An arginine on a β-strand of the target stands out as the positive charge in a site otherwise rich in glutamates, with a pair of prolines in a nearby loop offering a nonpolar surface. The target is a Tsi3 family protein from a Candidatus Competibacteraceae bacterium, and its partner here is a 77-residue minibinder. All the structures and binding outcomes described are produced by a model, and none is measured.

Target sequence: MPFKHTNGLTLALPDGAFRVEESAAGFRIEPPDAASMRNPLAIEIVLRVGEPPGPWPEAKHLGHVVARYRTEVAAGGSGGDEHALTAWIPCPTGYVVVHQIQQLEPPEEPDFSPAWTVLGAAHCERPTTRN

Starting binder sequence: MKPDLFAGLWARLKSAFGRGKNPEKQFDEARKQLVAFLRAVKKQGNPELLEQAKEQYAERMAELKQLLEEARRRQQQ

That arginine is the target's R70, which is approached by the binder's E24 and R72. The binder's N22 and K25 lie by target P57 and E58, and its R31 and M61 by target V73. Further along the second helix, V35, L38, R39 and K42 face the target's P106 and P107. From the third helix, K54 reaches target E105 and Y57 reaches target D81. Every replacement below is made in the binder, and each variant is compared with the parent sequence, meaning the best design up to that point.

N22R is predicted to make the binder bind the target worse. The asparagine, in the loop before the second helix, rests against target P57 and hydrogen-bonds to target E58. Arginine might seem a natural partner for a glutamate, but it makes no lasting contact, and the binder's E24 also loses its packing against P57, E58 and R70. The longer side chain probably fits this corner poorly.

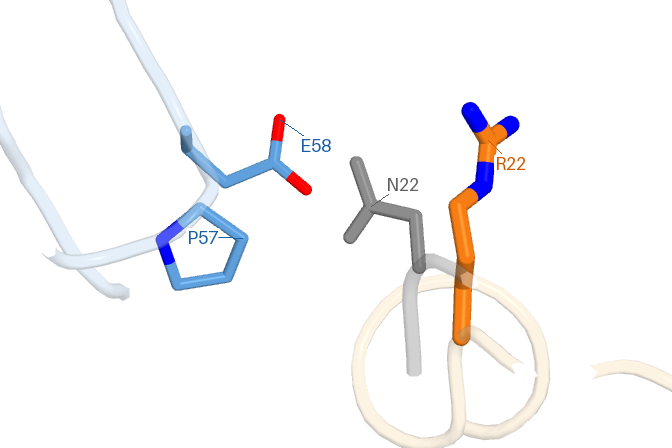
N22R beside target P57 and E58, with the old side chain in gray, the new one in orange and target residues in blue. Dashes in these pictures mark polar contacts in a single prediction; a bond that most other predictions lack is treated as absent in the text.

After R72W, the predicted affinity is much lower. The binder's R72, on the third helix, lies against target R70 despite their like charges and forms a salt bridge with target E72. Tryptophan keeps neither interaction, and the binder's E24 and K25 lose packing as well. The salt bridge seems to help seat this whole end of the interface.

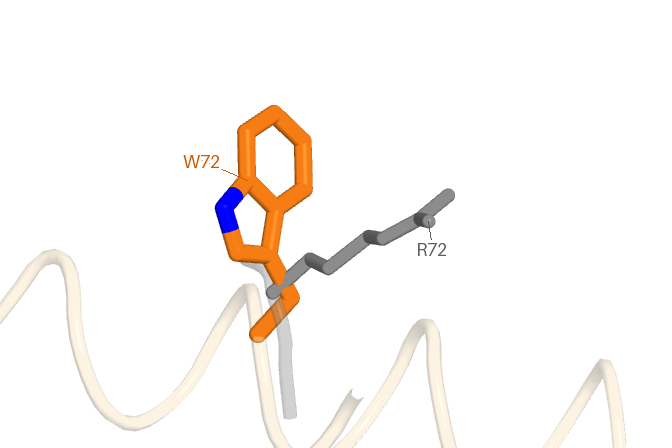
R72W, with the old binder laid onto the new pose and no target residue near enough to draw.

Swapping in R31Q is expected to leave a far weaker binder. R31, on the second helix, lies over target V73 and pairs with target E109. Glutamine is polar but shorter and uncharged, so it cannot form that salt bridge, and the model no longer places the binder with confidence.

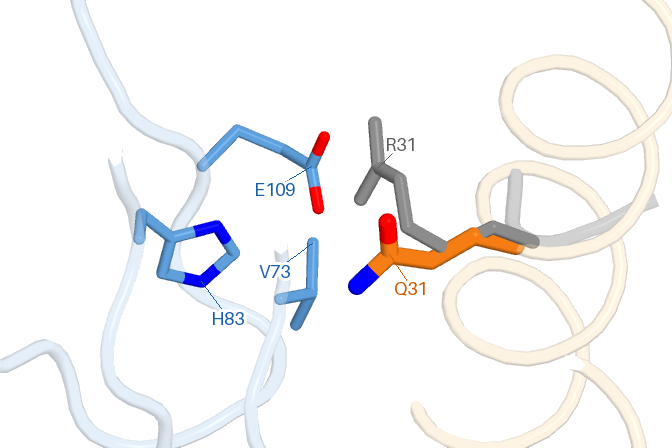
R31Q laid onto the earlier pose, with target V73, H83 and E109.

With K25V, R31Q, K54I and M61I together, predicted binding comes out far weaker than for the parent sequence. The original side chains touch target E58, pair with E109 and E105, and cover V73 and A75. No reliable binding mode remains. Since R31Q is very damaging alone, the variant says little about the other three replacements.

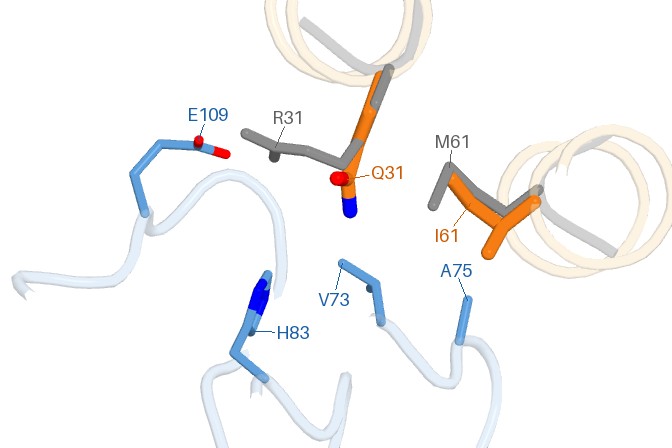
R31Q and M61I laid onto the earlier pose, with target V73, A75, H83 and E109.

The next replacement is K42I, and computed affinity worsens sharply. K42, on the second helix, leans against target P107. A hydrophobic residue looks reasonable beside a proline, yet the binder's position becomes uncertain. Isoleucine, branched close to the backbone, may lack the reach and flexibility of lysine.

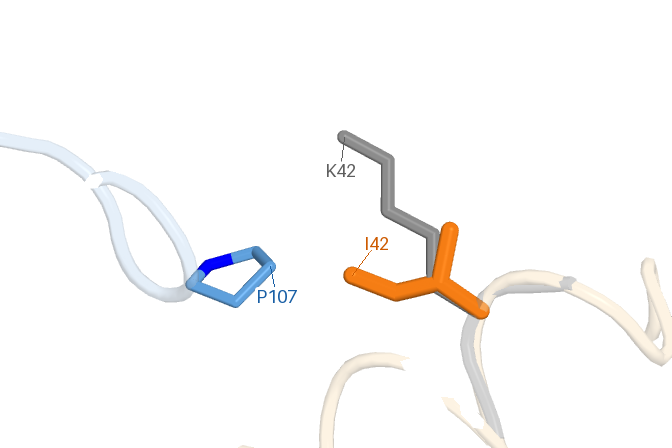
K42I laid onto the earlier pose, next to target P107.

K42Y is predicted to make binding much worse. Aromatic rings often stack on prolines, but trading the lysine against target P107 for tyrosine again leaves no dependable complex. Isoleucine and tyrosine are both stiffer than lysine and both uncharged, so either flexibility or positive charge near this acidic loop could be what matters.

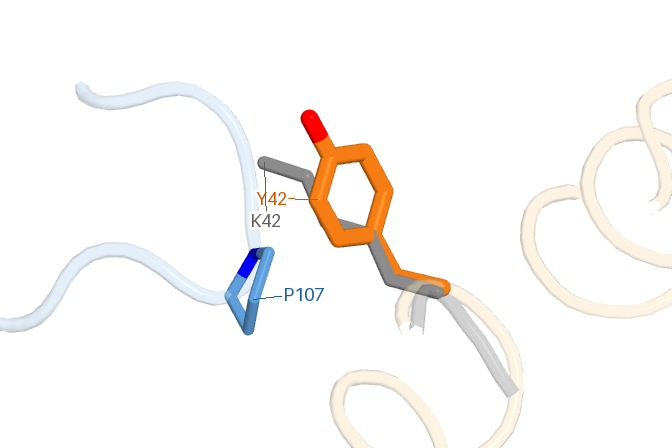
K42Y laid onto the earlier pose, next to target P107.

After R31I, the modelled affinity is far lower. Isoleucine could in principle cover target V73, but it has nothing to offer target E109, and the model cannot settle on a placement. With a polar and a nonpolar substitute both faring badly, the likely requirement is arginine's combination of length and charge.

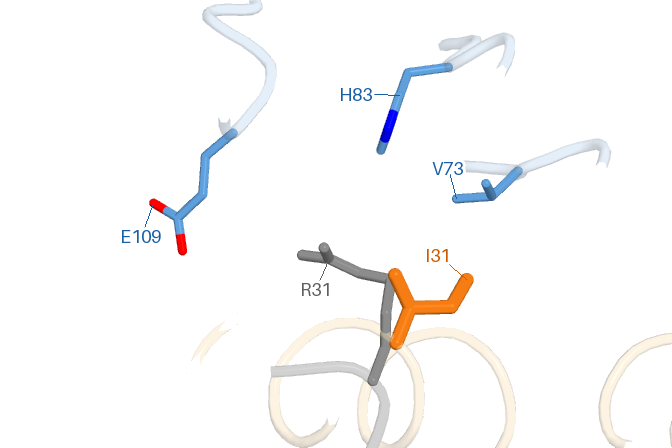
R31I with target V73, H83 and E109.

Swapping in D28E is expected to leave a stronger binder. The aspartate, on the second helix, has no persistent contact with the target, and the glutamate merely comes near the like charge of target E109. These contacts do not explain the gain, although glutamate generally suits a helix better than aspartate does. D28E enters the parent sequence.

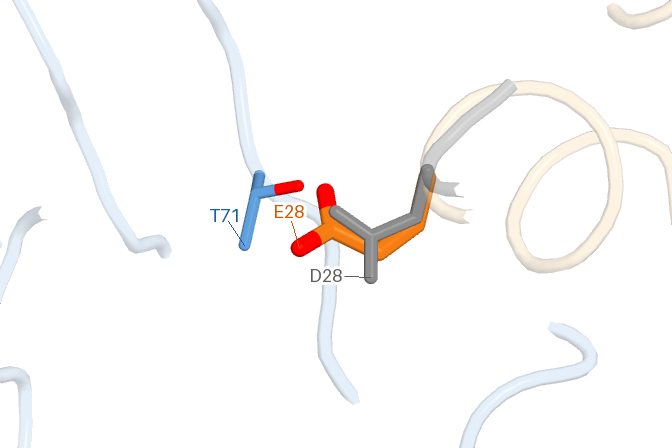
D28E near target T71.

With N22F, predicted binding comes out weaker than for the new parent sequence. Phenylalanine cannot make the asparagine's hydrogen bond to target E58 and only grazes P57. The binder's E24 also loses its packing against E58 and R70. As with arginine, a larger side chain here appears to unsettle its neighbor.

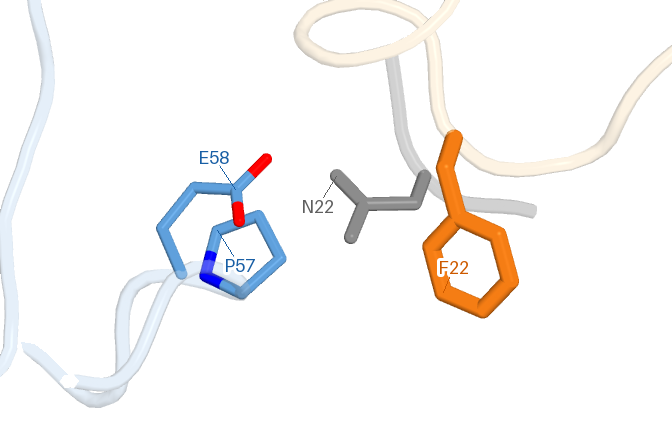
N22F beside target P57 and E58.

The next variant combines R31A, V35Y, R39M and R72H, and computed affinity worsens greatly. The original arginines pair with target E109, hydrogen-bond to the backbone of P107, and engage R70, E72 and the backbone of T71, respectively, while V35 sits against P107. The model finds no convincing complex. Losing R31 or R72 has already proved costly, but the blame cannot be apportioned here.

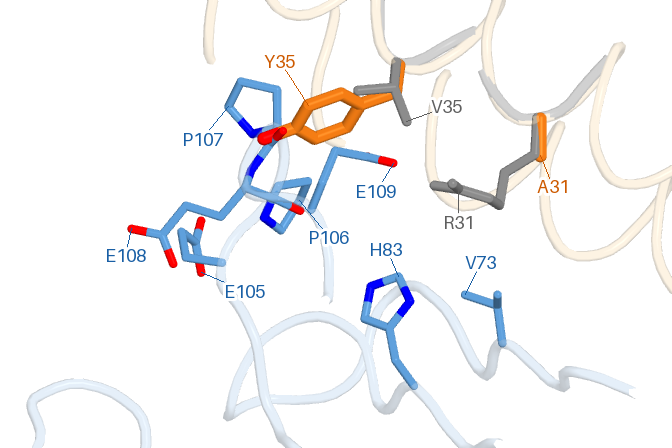
V35Y and R31A laid onto the earlier pose, with target V73, H83 and E105 through E109.

E24L, L38V, R39L and Y57F together are predicted to make the binder bind far worse. They remove the groups that form the salt bridge to target R70 and the hydrogen bonds to the P107 backbone and D81, and they shorten the side chain against P106. The binder's placement becomes unreliable. Nonpolar surface apparently cannot stand in for this set of polar interactions, though no single replacement is isolated.

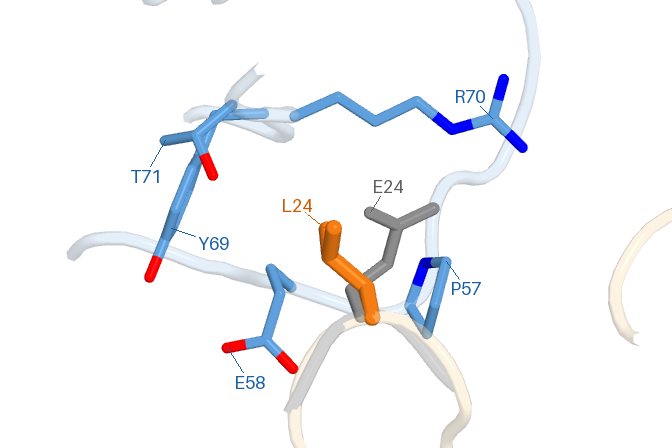
E24L laid onto the earlier pose, with target P57, E58, Y69, R70 and T71.

After E24D, the predicted affinity is lower. E24, early in the second helix, forms a salt bridge with target R70 and fits against P57, E58 and R70. Aspartate keeps the salt bridge and the contact with E58 but gives up the remaining packing. The extra methylene of glutamate therefore seems to contribute something that charge alone does not.

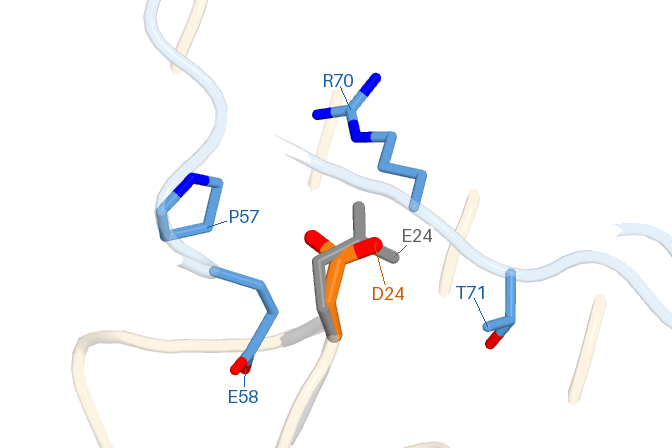
E24D with target P57, E58, R70 and T71.

Swapping in K2R, K43E, N46D and E59G is expected to leave a stronger binder. Positions 2 and 46 lie in loops, 43 in the second helix and 59 in the third. None holds a steady contact with the target before or after, so the contacts offer no explanation, and no one replacement can take the credit. All four enter the parent sequence.

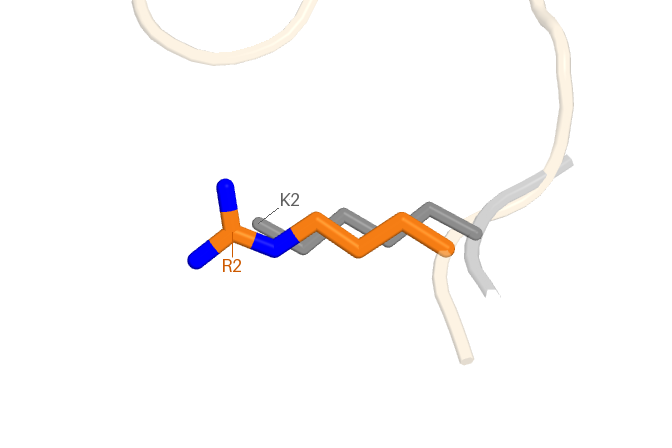
K2R, with no target residue near enough to draw.

With V35F, predicted binding comes out far weaker than for the parent sequence. V35, on the second helix, nestles against target P107, and with phenylalanine there the model loses a credible fit. The ring is probably too large for the gap between helix and loop, which would also be consistent with the earlier variant containing V35Y.

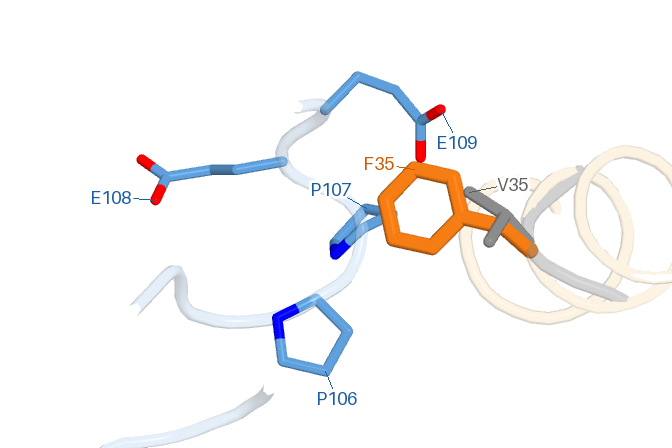
V35F laid onto the earlier pose, with target P106, P107, E108 and E109.

The next replacement is F27R, and computed affinity improves. The phenylalanine, on the second helix, only brushes target V73. Arginine instead hydrogen-bonds to both the backbone and the side chain of target T71. A long hydrogen-bond donor seems better matched to this exposed stretch of strand than a ring with little to cover. F27R enters the parent sequence.

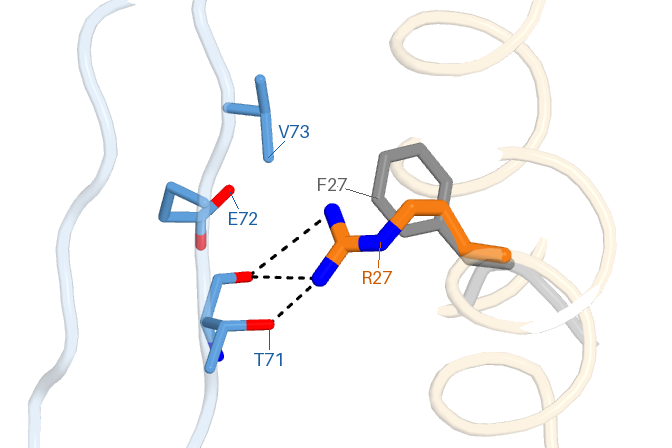
F27R with target T71, E72 and V73.

K25N, R27F, K42D and K54E together are predicted to make binding much worse. The variant gives up the new hydrogen bonds to target T71, shortens the side chains that touch E58 and P107, and puts a negative charge where K54 pairs with target E105. No trustworthy arrangement emerges. Repulsion from the acidic loop is a plausible cause, but the effects cannot be separated.

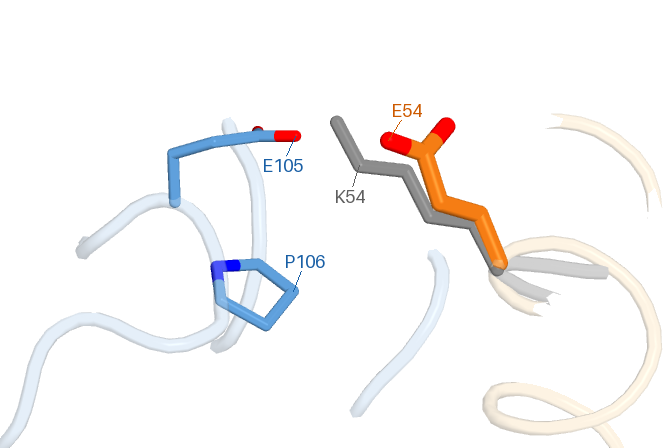
K54E laid onto the earlier pose, with target E105 and P106.

After K25R, the predicted affinity is about the same. Lysine, on the second helix, lies along target E58, and arginine keeps that contact while adding a salt bridge to it. An exposed ion pair often gains little over the same charges surrounded by water, which may be the case here. The parent sequence retains K25.

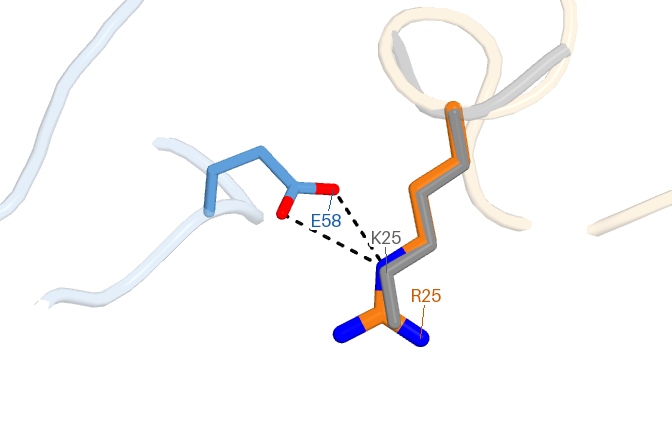
K25R beside target E58.

Swapping in K25P, R27T, E28Y and R39K is expected to leave a far weaker binder. In the parent sequence, K25 touches target E58, R27 bonds to T71, E28 skims T71, and R39 bonds to the backbone of P107. The variant has no well-defined position on the target. Proline may distort the helix, and threonine and lysine may miss the arginines' hydrogen bonds, but none is tested alone.

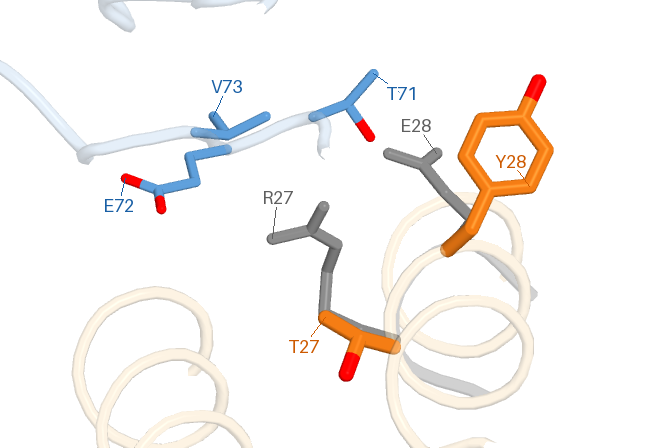
E28Y and R27T with target T71, E72 and V73.

With N22F, now made in the current parent sequence, predicted binding comes out far weaker. This time the ring does rest against target P57, but the hydrogen bond to E58 is again absent. The binder's E24 also loses its packing against E58, and its R72 no longer packs against target R70. Covering the proline does not appear to compensate for these losses.

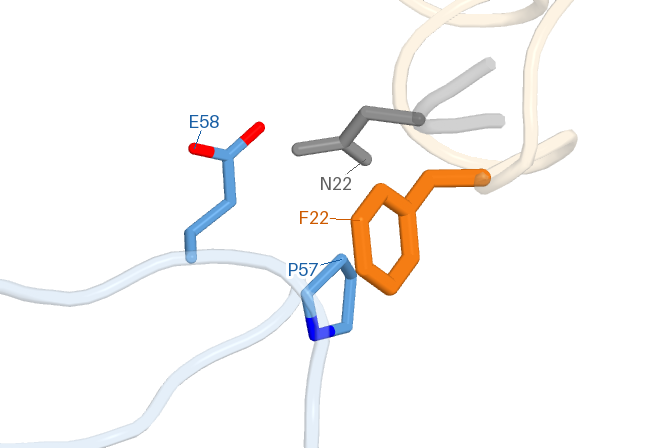
N22F in the current parent sequence, beside target P57 and E58.

The best design overall is the one obtained with F27R. It carries K2R, F27R, D28E, K43E, N46D and E59G, has a confidently modelled interface, and is predicted to bind far better than the starting binder.

Final binder sequence: MRPDLFAGLWARLKSAFGRGKNPEKQREEARKQLVAFLRAVKEQGDPELLEQAKEQYAGRMAELKQLLEEARRRQQQ

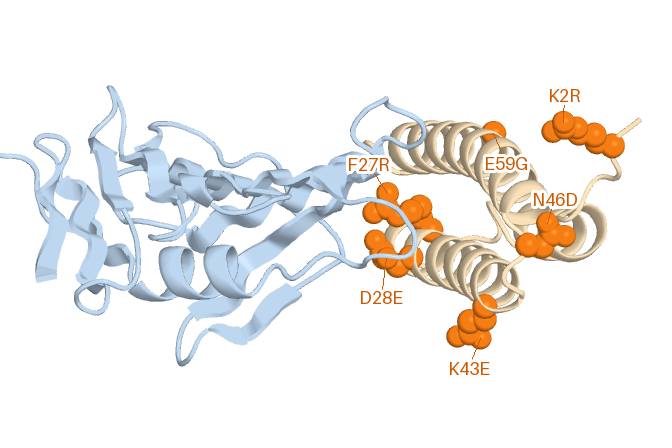
The whole final complex, with the target in pale blue, the binder in pale orange and side chains that differ from the start as orange spheres.

For this target, the predictions favor long, charged side chains that both lie against the surface and end in a polar interaction. The binder's R31 should span target V73 and E109, its R72 should reach target E72 and the T71 backbone, and its R27 should donate hydrogen bonds to T71. Target R70 is better served by glutamate than by aspartate at position 24. Beside target P57 and E58, the preference is for a compact, hydrogen-bonding asparagine at position 22, with either lysine or arginine at 25.

At the target's proline pair, the predictions favor a small valine at position 35 and a flexible lysine at 42. The binder's L38, R39, K54, Y57 and M61 complete the interface against P106, P107, E105, D81, V73 and A75, and are reasonable to keep, although they are only ever replaced in groups. Glutamate at 28 and the combined replacements at 2, 43, 46 and 59 are also favored, for reasons the contacts do not reveal. The changes to avoid, on these predictions, are bulky side chains at 22 or 35 and uncharged substitutes at 31, 42 or 72.